# Designing a minibinder against a DPH-type MB domain

The target is a DPH-type MB domain-containing protein, and the sequence used here may be just one domain of it. The site under study is a surface formed mainly by strands and loops, where acidic residues are mixed with hydrophobic and small polar ones.

Target sequence: MAVLEVECPICGEVLELTDADRADLQLGDVIICDSCNAEMEVTRNEGEDFDLELLGILTVCPNCSEEFDVTEEMISESSIVQCPHCTAHIELEFEDA

The binder is a 92-residue minibinder with an N-terminal strand followed by three helices.

Starting sequence: SLYRLRISRAFNRRVVEMLKRMMRRMEEMGMSEREMRRRFRRFLRRAERLMREEYAHESRMMVELKIKMYHLMLRRMFRRFLKRLRRKLAQQ

Computed backbone of the complex, before any changes:
Amino acid sequence: MAVLEVECPICGEVLELTDADRADLQLGDVIICDSCNAEMEVTRNEGEDFDLELLGILTVCPNCSEEFDVTEEMISESSIVQCPHCTAHIELEFEDA
Amino acid sequence: SLYRLRISRAFNRRVVEMLKRMMRRMEEMGMSEREMRRRFRRFLRRAERLMREEYAHESRMMVELKIKMYHLMLRRMFRRFLKRLRRKLAQQ
Repeated sequence: MAVLEVECPICGEVLELTDADRADLQLGDVIICDSCNAEMEVTRNEGEDFDLELLGILTVCPNCSEEFDVTEEMISESSIVQCPHCTAHIELEFEDA
Repeated sequence: SLYRLRISRAFNRRVVEMLKRMMRRMEEMGMSEREMRRRFRRFLRRAERLMREEYAHESRMMVELKIKMYHLMLRRMFRRFLKRLRRKLAQQ
């Protein structure tokens, strides 16, 4: 049985899903990228078709301490995002070391 | 001003894998939800120690912020795990 590989739209890390993993997933279930904490909703799981929709990355603002989700639109051109509560600018930096 | 929020990918994977392993084991053992919640609380305390070690060179404010962020993420993962378990039991 092949392992399904899905690329995280935020950080590019490959998520590997076995047949057992897919058997436990239903529409609406959430998968979390273990590299960057991006949350993705299962929107299709039929035969060889498997689709995910990005919900966001759970983030806490260092200026106001409010939580918010970083969307794909927010980071499409830059790793710098703006807190929707206080407008502080936050650079998300993913380090391998 | 600009804040830099550094996320270690290797540490992220380590903590998430620890939680996934714990959740898999608890499910295999048929553990009650009450006991799973108790084990999860202990896991959070252990993970917090690891977070303080990983980010030890950052300011105290940033370390506490990251601990809060990780706790929120780990709690979301655990709540979704419980939801899936309840759904599986309801379908039996």

Every structure and every effect on binding described here comes from computation, and none has been measured. Each mutant is made from the running best and compared with it. At the outset the running best is the starting design, which the model cannot place on the target with confidence.

Mutant 1. The substitutions I7S, in the binder's strand, and R87H, in its third helix, are together predicted to be deleterious. The first trades a hydrophobic side chain that favors strands for a small polar one, and the second removes most of a positive charge. Neither design has a reliable placement, so contacts cannot explain the result, and the two effects cannot be separated. The starting design remains the running best.

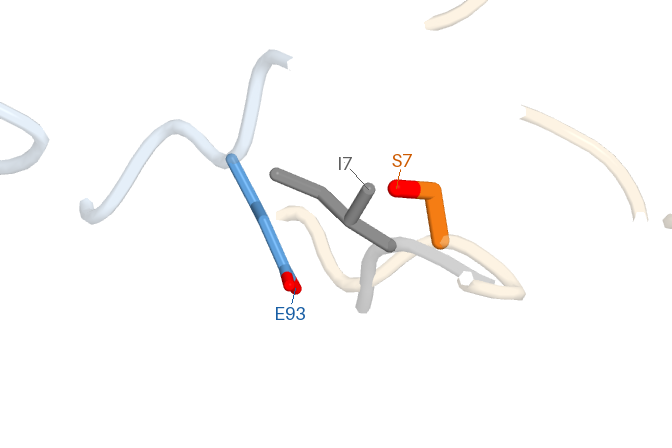
I7S near target Glu93, with the old binder laid onto the new pose; in the close-ups the old side chain is gray, the new one orange and the target's residues blue. Only one of the repeated predictions is pictured each time, with dashes for its possible hydrogen bonds; the text follows the consensus of the predictions, so the two can differ.

Mutant 2. S8R, at the end of the binder's strand, is predicted to be deleterious. A long, positive side chain might seem a natural match for an acidic target, but complementary overall charge does not guarantee a fit at any one position. The binding mode stays uncertain, leaving the cause unknown, and Ser8 is kept.

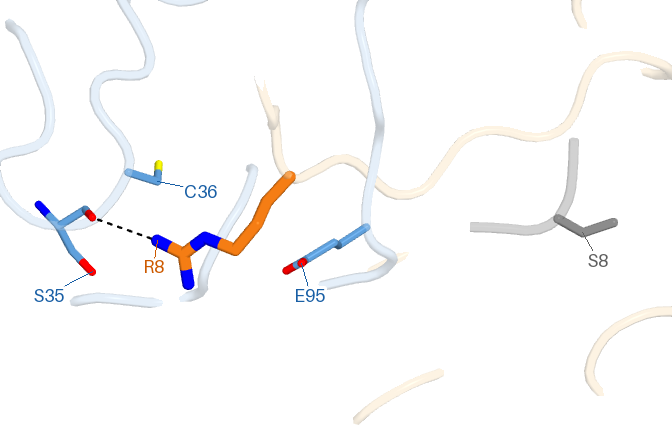
S8R with target Ser35, Cys36 and Glu95, the old binder laid onto the new pose.

Mutant 3. For M73S, in the third helix, the predicted effect is neutral. Serine is much smaller and more polar than methionine, but with no dependable arrangement of the complex before or after, this says little about what the position needs. The substitution is not carried forward.

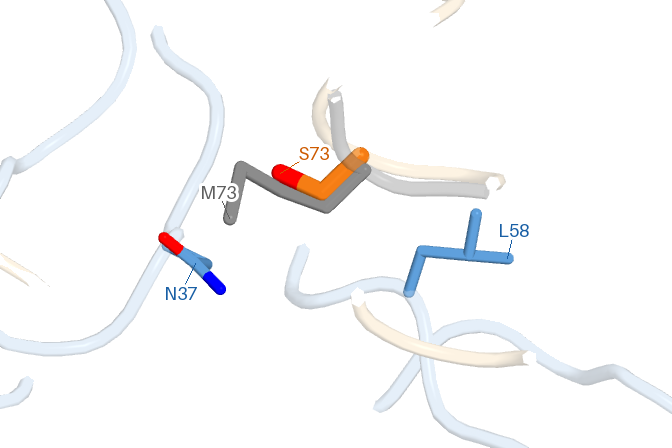
M73S with target Asn37 and Leu58.

Mutant 4. M77L, one turn farther along that helix, is also predicted to be neutral. Leucine is similarly hydrophobic and suits a helix well, so this is a conservative exchange. The binder still has no settled position on the target, and Met77 stays.

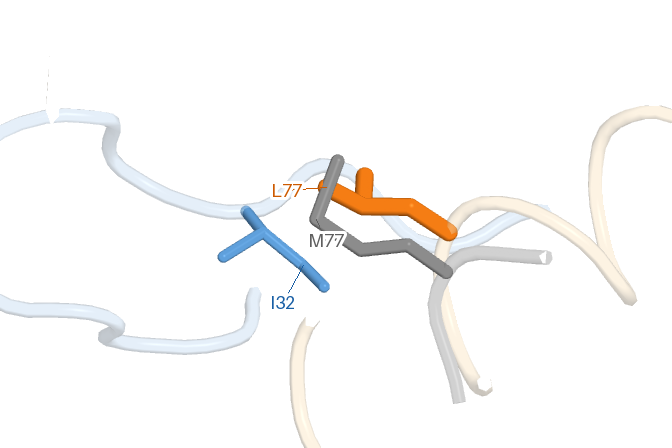
M77L beside target Ile32.

Mutant 5. Combining R9H, at the start of the first helix, with R84N, in the third, is predicted to be deleterious. Both replace a long, charged arginine with a shorter, largely uncharged residue, which could weaken attraction to the acidic target. There are no trustworthy contacts to test that idea or to divide the effect, and both arginines are retained.

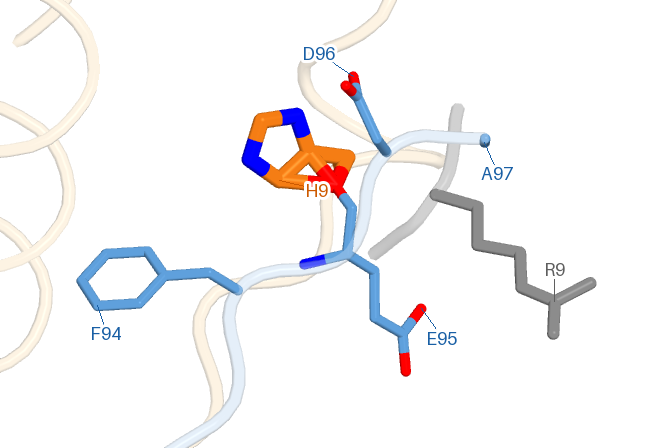
R9H with target Phe94, Glu95, Asp96 and Ala97, the old binder laid onto the new pose.

Mutant 6. L5W, in the middle of the binder's strand, is predicted to be neutral. This mutant does have a defined binding mode: Trp5 rests against target Ile90 and Leu92, and its backbone hydrogen-bonds to that of target Glu91 and Glu93. This is the pattern of one strand pairing with another to extend a sheet. The clearer picture brings no overall gain, however, so the starting design is still the running best.

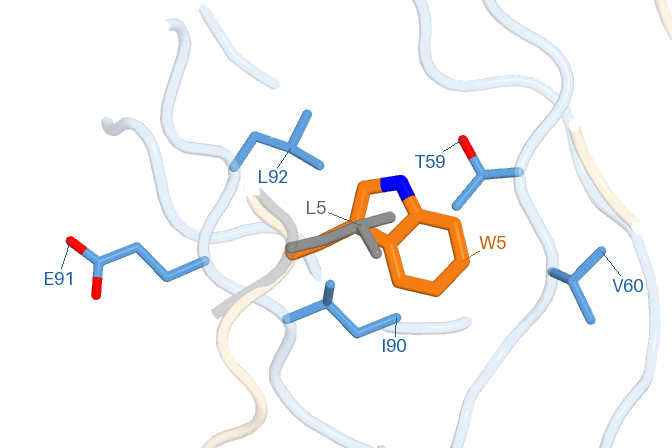
L5W among target Thr59, Val60, Ile90, Glu91 and Leu92.

Mutant 7. The substitution L65V, in the third helix, is predicted to be beneficial. Where the starting design could not be placed, this binder docks with confidence, and Val65 sits against target Val60 and Pro62. Valine keeps leucine's hydrophobic character but is a carbon shorter, which may let the helix settle closer to this nonpolar patch. That is an inference, since there are no reliable Leu65 contacts for comparison. The L65V design becomes the running best.

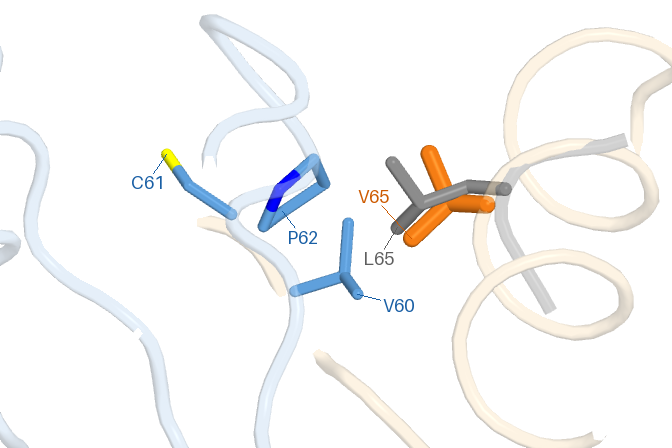
L65V with target Val60, Cys61 and Pro62.

Mutant 8. R9I is predicted to be strongly deleterious. In the running best, binder Arg9 forms salt bridges with target Glu13 and Asp96, lies against Ser35, Phe94, Glu95 and Asp96, and makes a backbone hydrogen bond with Glu95. It thus ties together parts of the target that are far apart in sequence. With isoleucine, the binder loses its defined placement. The missing charge is a likely cause, though isoleucine's short, branched shape could also matter. Arg9 is kept.

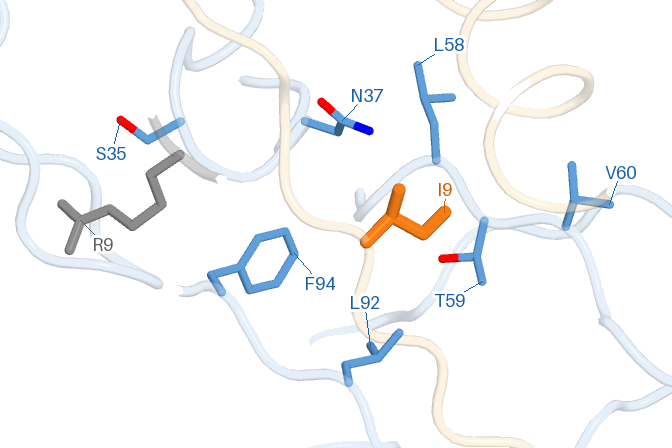
R9I with target Ser35, Asn37, Leu92 and Phe94 among the residues shown, the mutant laid onto the earlier design's pose.

Mutant 9. A strongly deleterious effect is also predicted for R9M. Methionine is long, flexible and unbranched, so it mimics arginine's nonpolar stem better than isoleucine does, yet the docking again becomes uncertain. Neither replacement can form the salt bridges to target Glu13 and Asp96, which suggests that arginine's charged tip is what this position needs. The running best is unchanged.

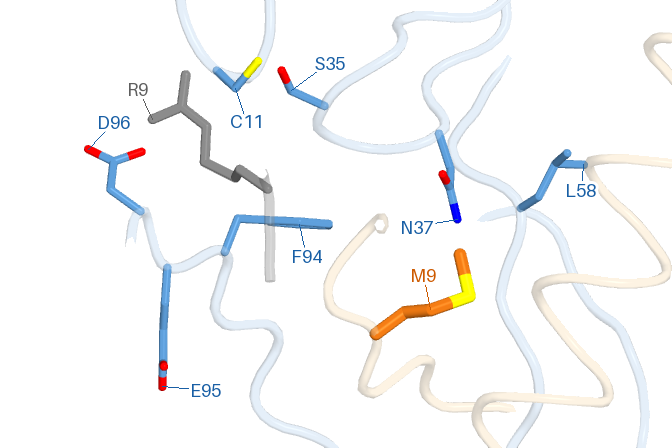
R9M with target Cys11, Ser35, Phe94, Glu95 and Asp96 among the residues shown, the mutant laid onto the earlier design's pose.

Mutant 10. L5I is predicted to be neutral. Like leucine, Ile5 contacts target Ile90 and Leu92 and keeps the backbone pairing with Glu91 and Glu93. It also reaches target Pro62, while binder Met62 loses its contact with that same proline. The position appears to accept hydrophobic side chains of different shapes, and Leu5 stays.

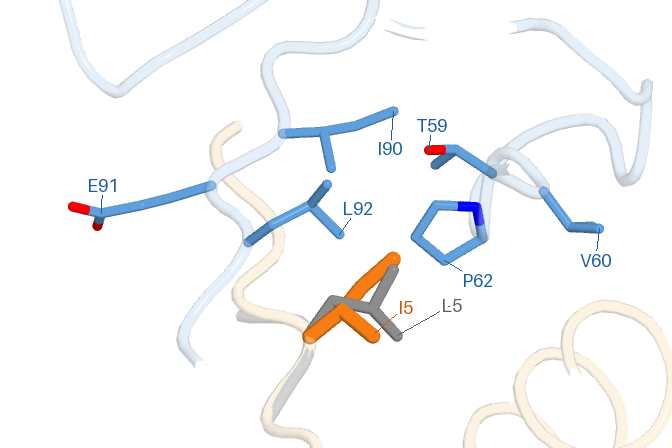
L5I among target Thr59, Val60, Pro62, Ile90, Glu91 and Leu92.

Mutant 11. Together, N12Q in the first helix and K68R in the third are predicted to be deleterious. Beforehand, binder Asn12 hydrogen-bonds to target Asn37 and to the backbone of Asp34 and Ser35, while binder Lys68 lies on target Val60 and hydrogen-bonds to the backbone of Ser65. Each substitution preserves the general chemistry but enlarges the side chain, and the mutant can no longer be placed reliably. Either change, or their combination, could be responsible, and the pair is dropped.

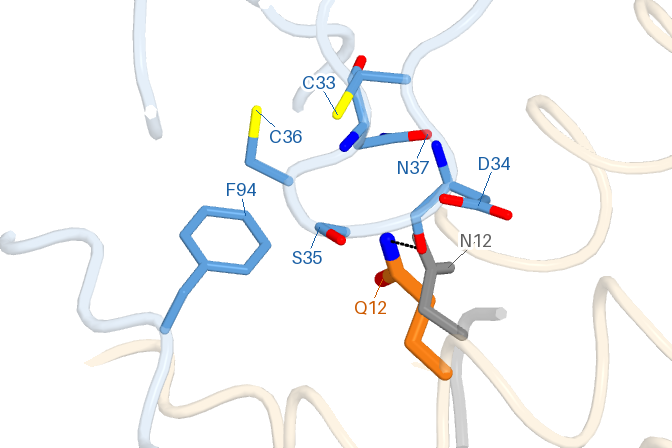
N12Q with target Cys33, Asp34, Ser35, Cys36, Asn37 and Phe94.

Mutant 12. Near the binder's N-terminus, L2M is predicted to be neutral. Leu2 touches target His89 and Ile90, whereas Met2 keeps His89 and exchanges Ile90 for Ile80. One hydrophobic contact apparently substitutes for another, and the running best retains leucine.

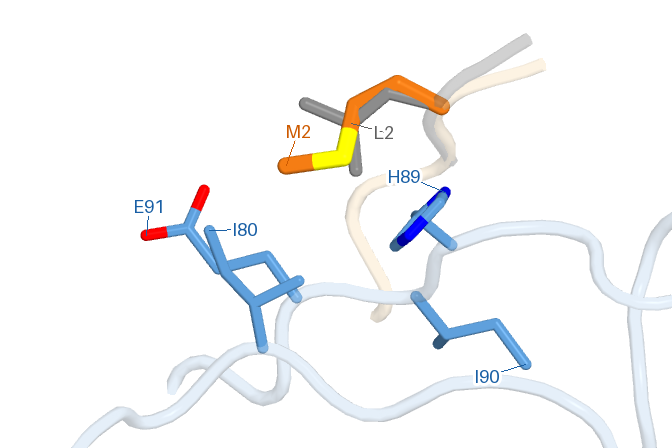
L2M with target Ile80, His89, Ile90 and Glu91.

Mutant 13. The prediction for R84S is neutral. Binder Arg84 only grazes target Asp24, Asp29 and Val30, while Ser84 forms a hydrogen bond to Asp24. One turn away, binder Arg80 loses both its contact with target Val30 and its salt bridge to Glu39, so gains and losses may cancel. Unlike Arg9, this arginine can be replaced at no evident cost, but the substitution is not adopted.

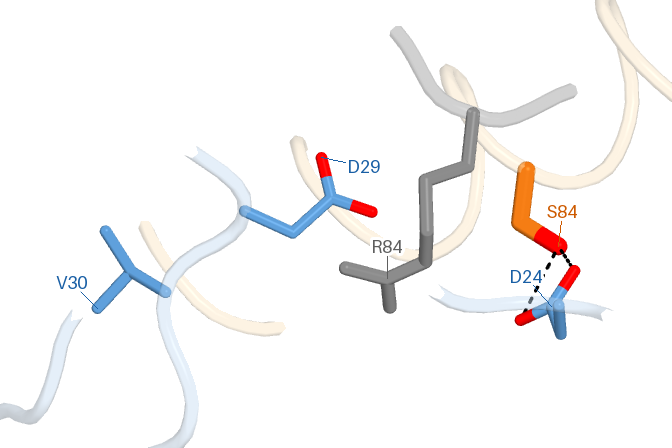
R84S with target Asp24, Asp29 and Val30.

Mutant 14. I7M is predicted to be deleterious. The local contacts do not explain why: both residues lie against target Phe94 and pair through the backbone with Glu93 and Glu95. Elsewhere, binder Asn12 loses its hydrogen bonds to target Asn37 and the Asp34 backbone, and binder Arg80 loses its salt bridge to Glu39. Isoleucine branches next to the backbone and favors a strand conformation, so it may hold the binder in position better than flexible methionine. Ile7 is retained.

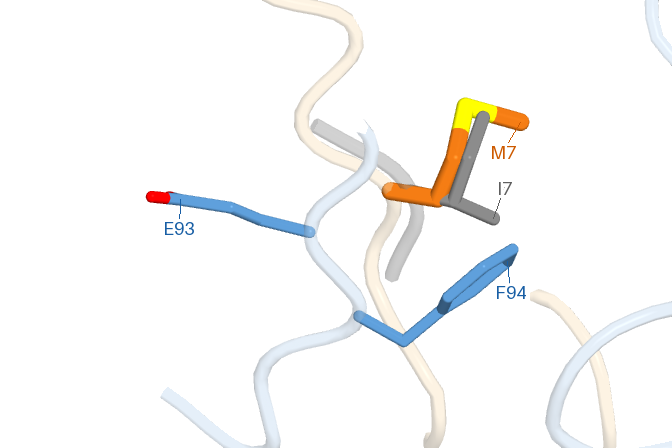
I7M beside target Glu93 and Phe94.

Mutant 15. Y3L, in the binder's strand, is predicted to be neutral. Leu3 preserves the packing against target Pro62 and Asn63 and the backbone pairing with His89 and Glu91, but gives up tyrosine's hydrogen bond to Asn63 and its contact with Ala88. Binder Leu5 also loses touch with target Ile90, and binder Arg9 trades its Glu13 salt bridge for a hydrogen bond to Ser35. The tyrosine ring and hydroxyl therefore seem dispensable, as does the Glu13 bridge so long as arginine keeps its other contacts. Tyr3 stays in the running best.

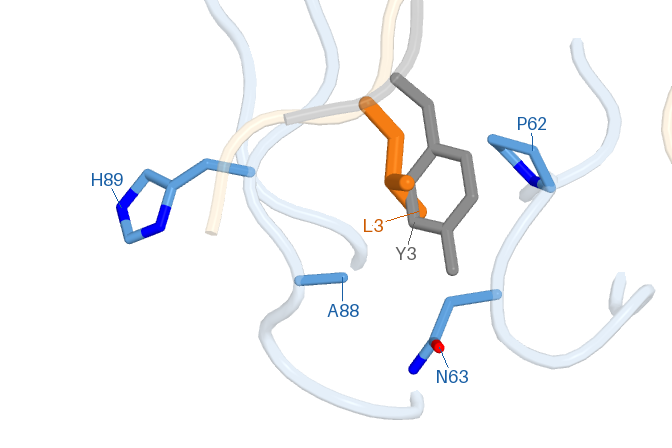
Y3L with target Pro62, Asn63, Ala88 and His89.

Mutant 16. R80Y, in the third helix, is predicted to be strongly beneficial. Arg80 lies on target Val30 and forms a salt bridge with Glu39. Tyr80 keeps Val30, adds Ile32 and meets Glu39 with a hydrogen bond instead, while binder Arg84 now packs against target Leu25 and Asp29. Tyrosine probably suits this mixed surface because its ring covers the hydrophobic side chains while its hydroxyl still offers the carboxylate a partner. The running best now carries L65V and R80Y.

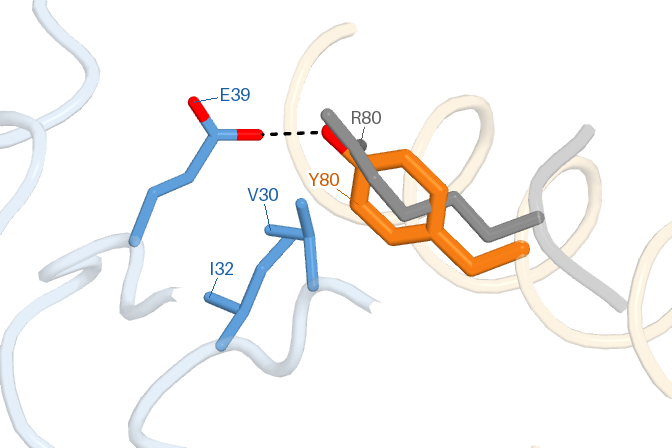
R80Y with target Val30, Ile32 and Glu39.

Mutant 17. Pairing N12Q with R34E, in the second helix, is predicted to be beneficial. Binder Asn12 hydrogen-bonds to target Asn37 and the Asp34 backbone. The longer Gln12 keeps Asn37, moves its backbone partner to Cys36 and packs against Ser35 and Cys36. Binder Arg87 also gains a hydrogen bond to target Gln26. Binder position 34 has no persistent target contact with either side chain, though it could act through the binder's fold or charge. Neither substitution is tested alone, so the gain belongs to the pair, and the contrast with mutant 11 suggests that the value of Gln12 depends on context. Both are carried forward.

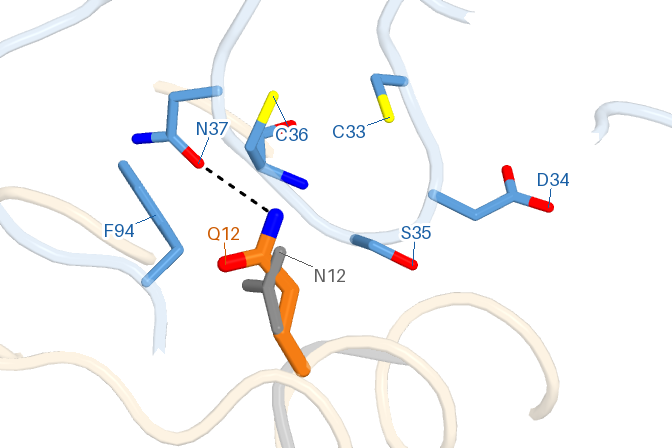
N12Q with target Cys33, Asp34, Ser35, Cys36, Asn37 and Phe94.

The best design overall is mutant 17, which differs from the start by N12Q, R34E, L65V and R80Y. Its interface is modelled with confidence, and it is predicted to bind far better than the starting design.

Final sequence: SLYRLRISRAFQRRVVEMLKRMMRRMEEMGMSEEEMRRRFRRFLRRAERLMREEYAHESRMMVEVKIKMYHLMLRRMFRYFLKRLRRKLAQQ

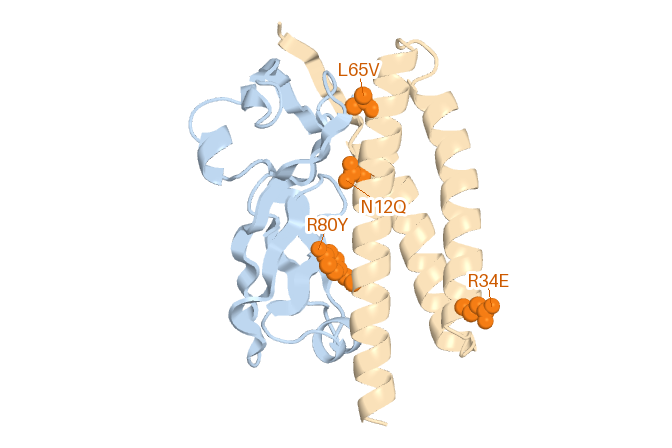
The whole final complex, with the target in pale blue, the binder in pale orange and the side chains that differ from the start as orange spheres.

For this target, the predictions favor a binder strand that pairs with the backbone from target His89 to Glu95. Hydrophobic side chains at binder positions 2, 3 and 5 have some freedom of shape, while position 7, against target Phe94, does better with isoleucine than with methionine. Binder Arg4 and Arg6 meet target Glu91, Glu93 and Glu95, although neither is tested here.

In the first helix, the predictions favor arginine at position 9, within reach of target Asp96 and Glu13. Both asparagine and glutamine at position 12 can hydrogen-bond to the target's Asp34 to Asn37 loop. In the third helix, they favor a compact hydrophobic residue at position 65, against target Val60 and Pro62, and tyrosine at position 80, spanning target Val30, Ile32 and Glu39.

The changes to avoid, by these predictions, are a hydrophobic replacement for Arg9, methionine at position 7, and N12Q combined with K68R. Positive charge is also not a general recipe for this acidic target: it appears critical at position 9, whereas position 80 does much better with an uncharged aromatic ring and a hydroxyl.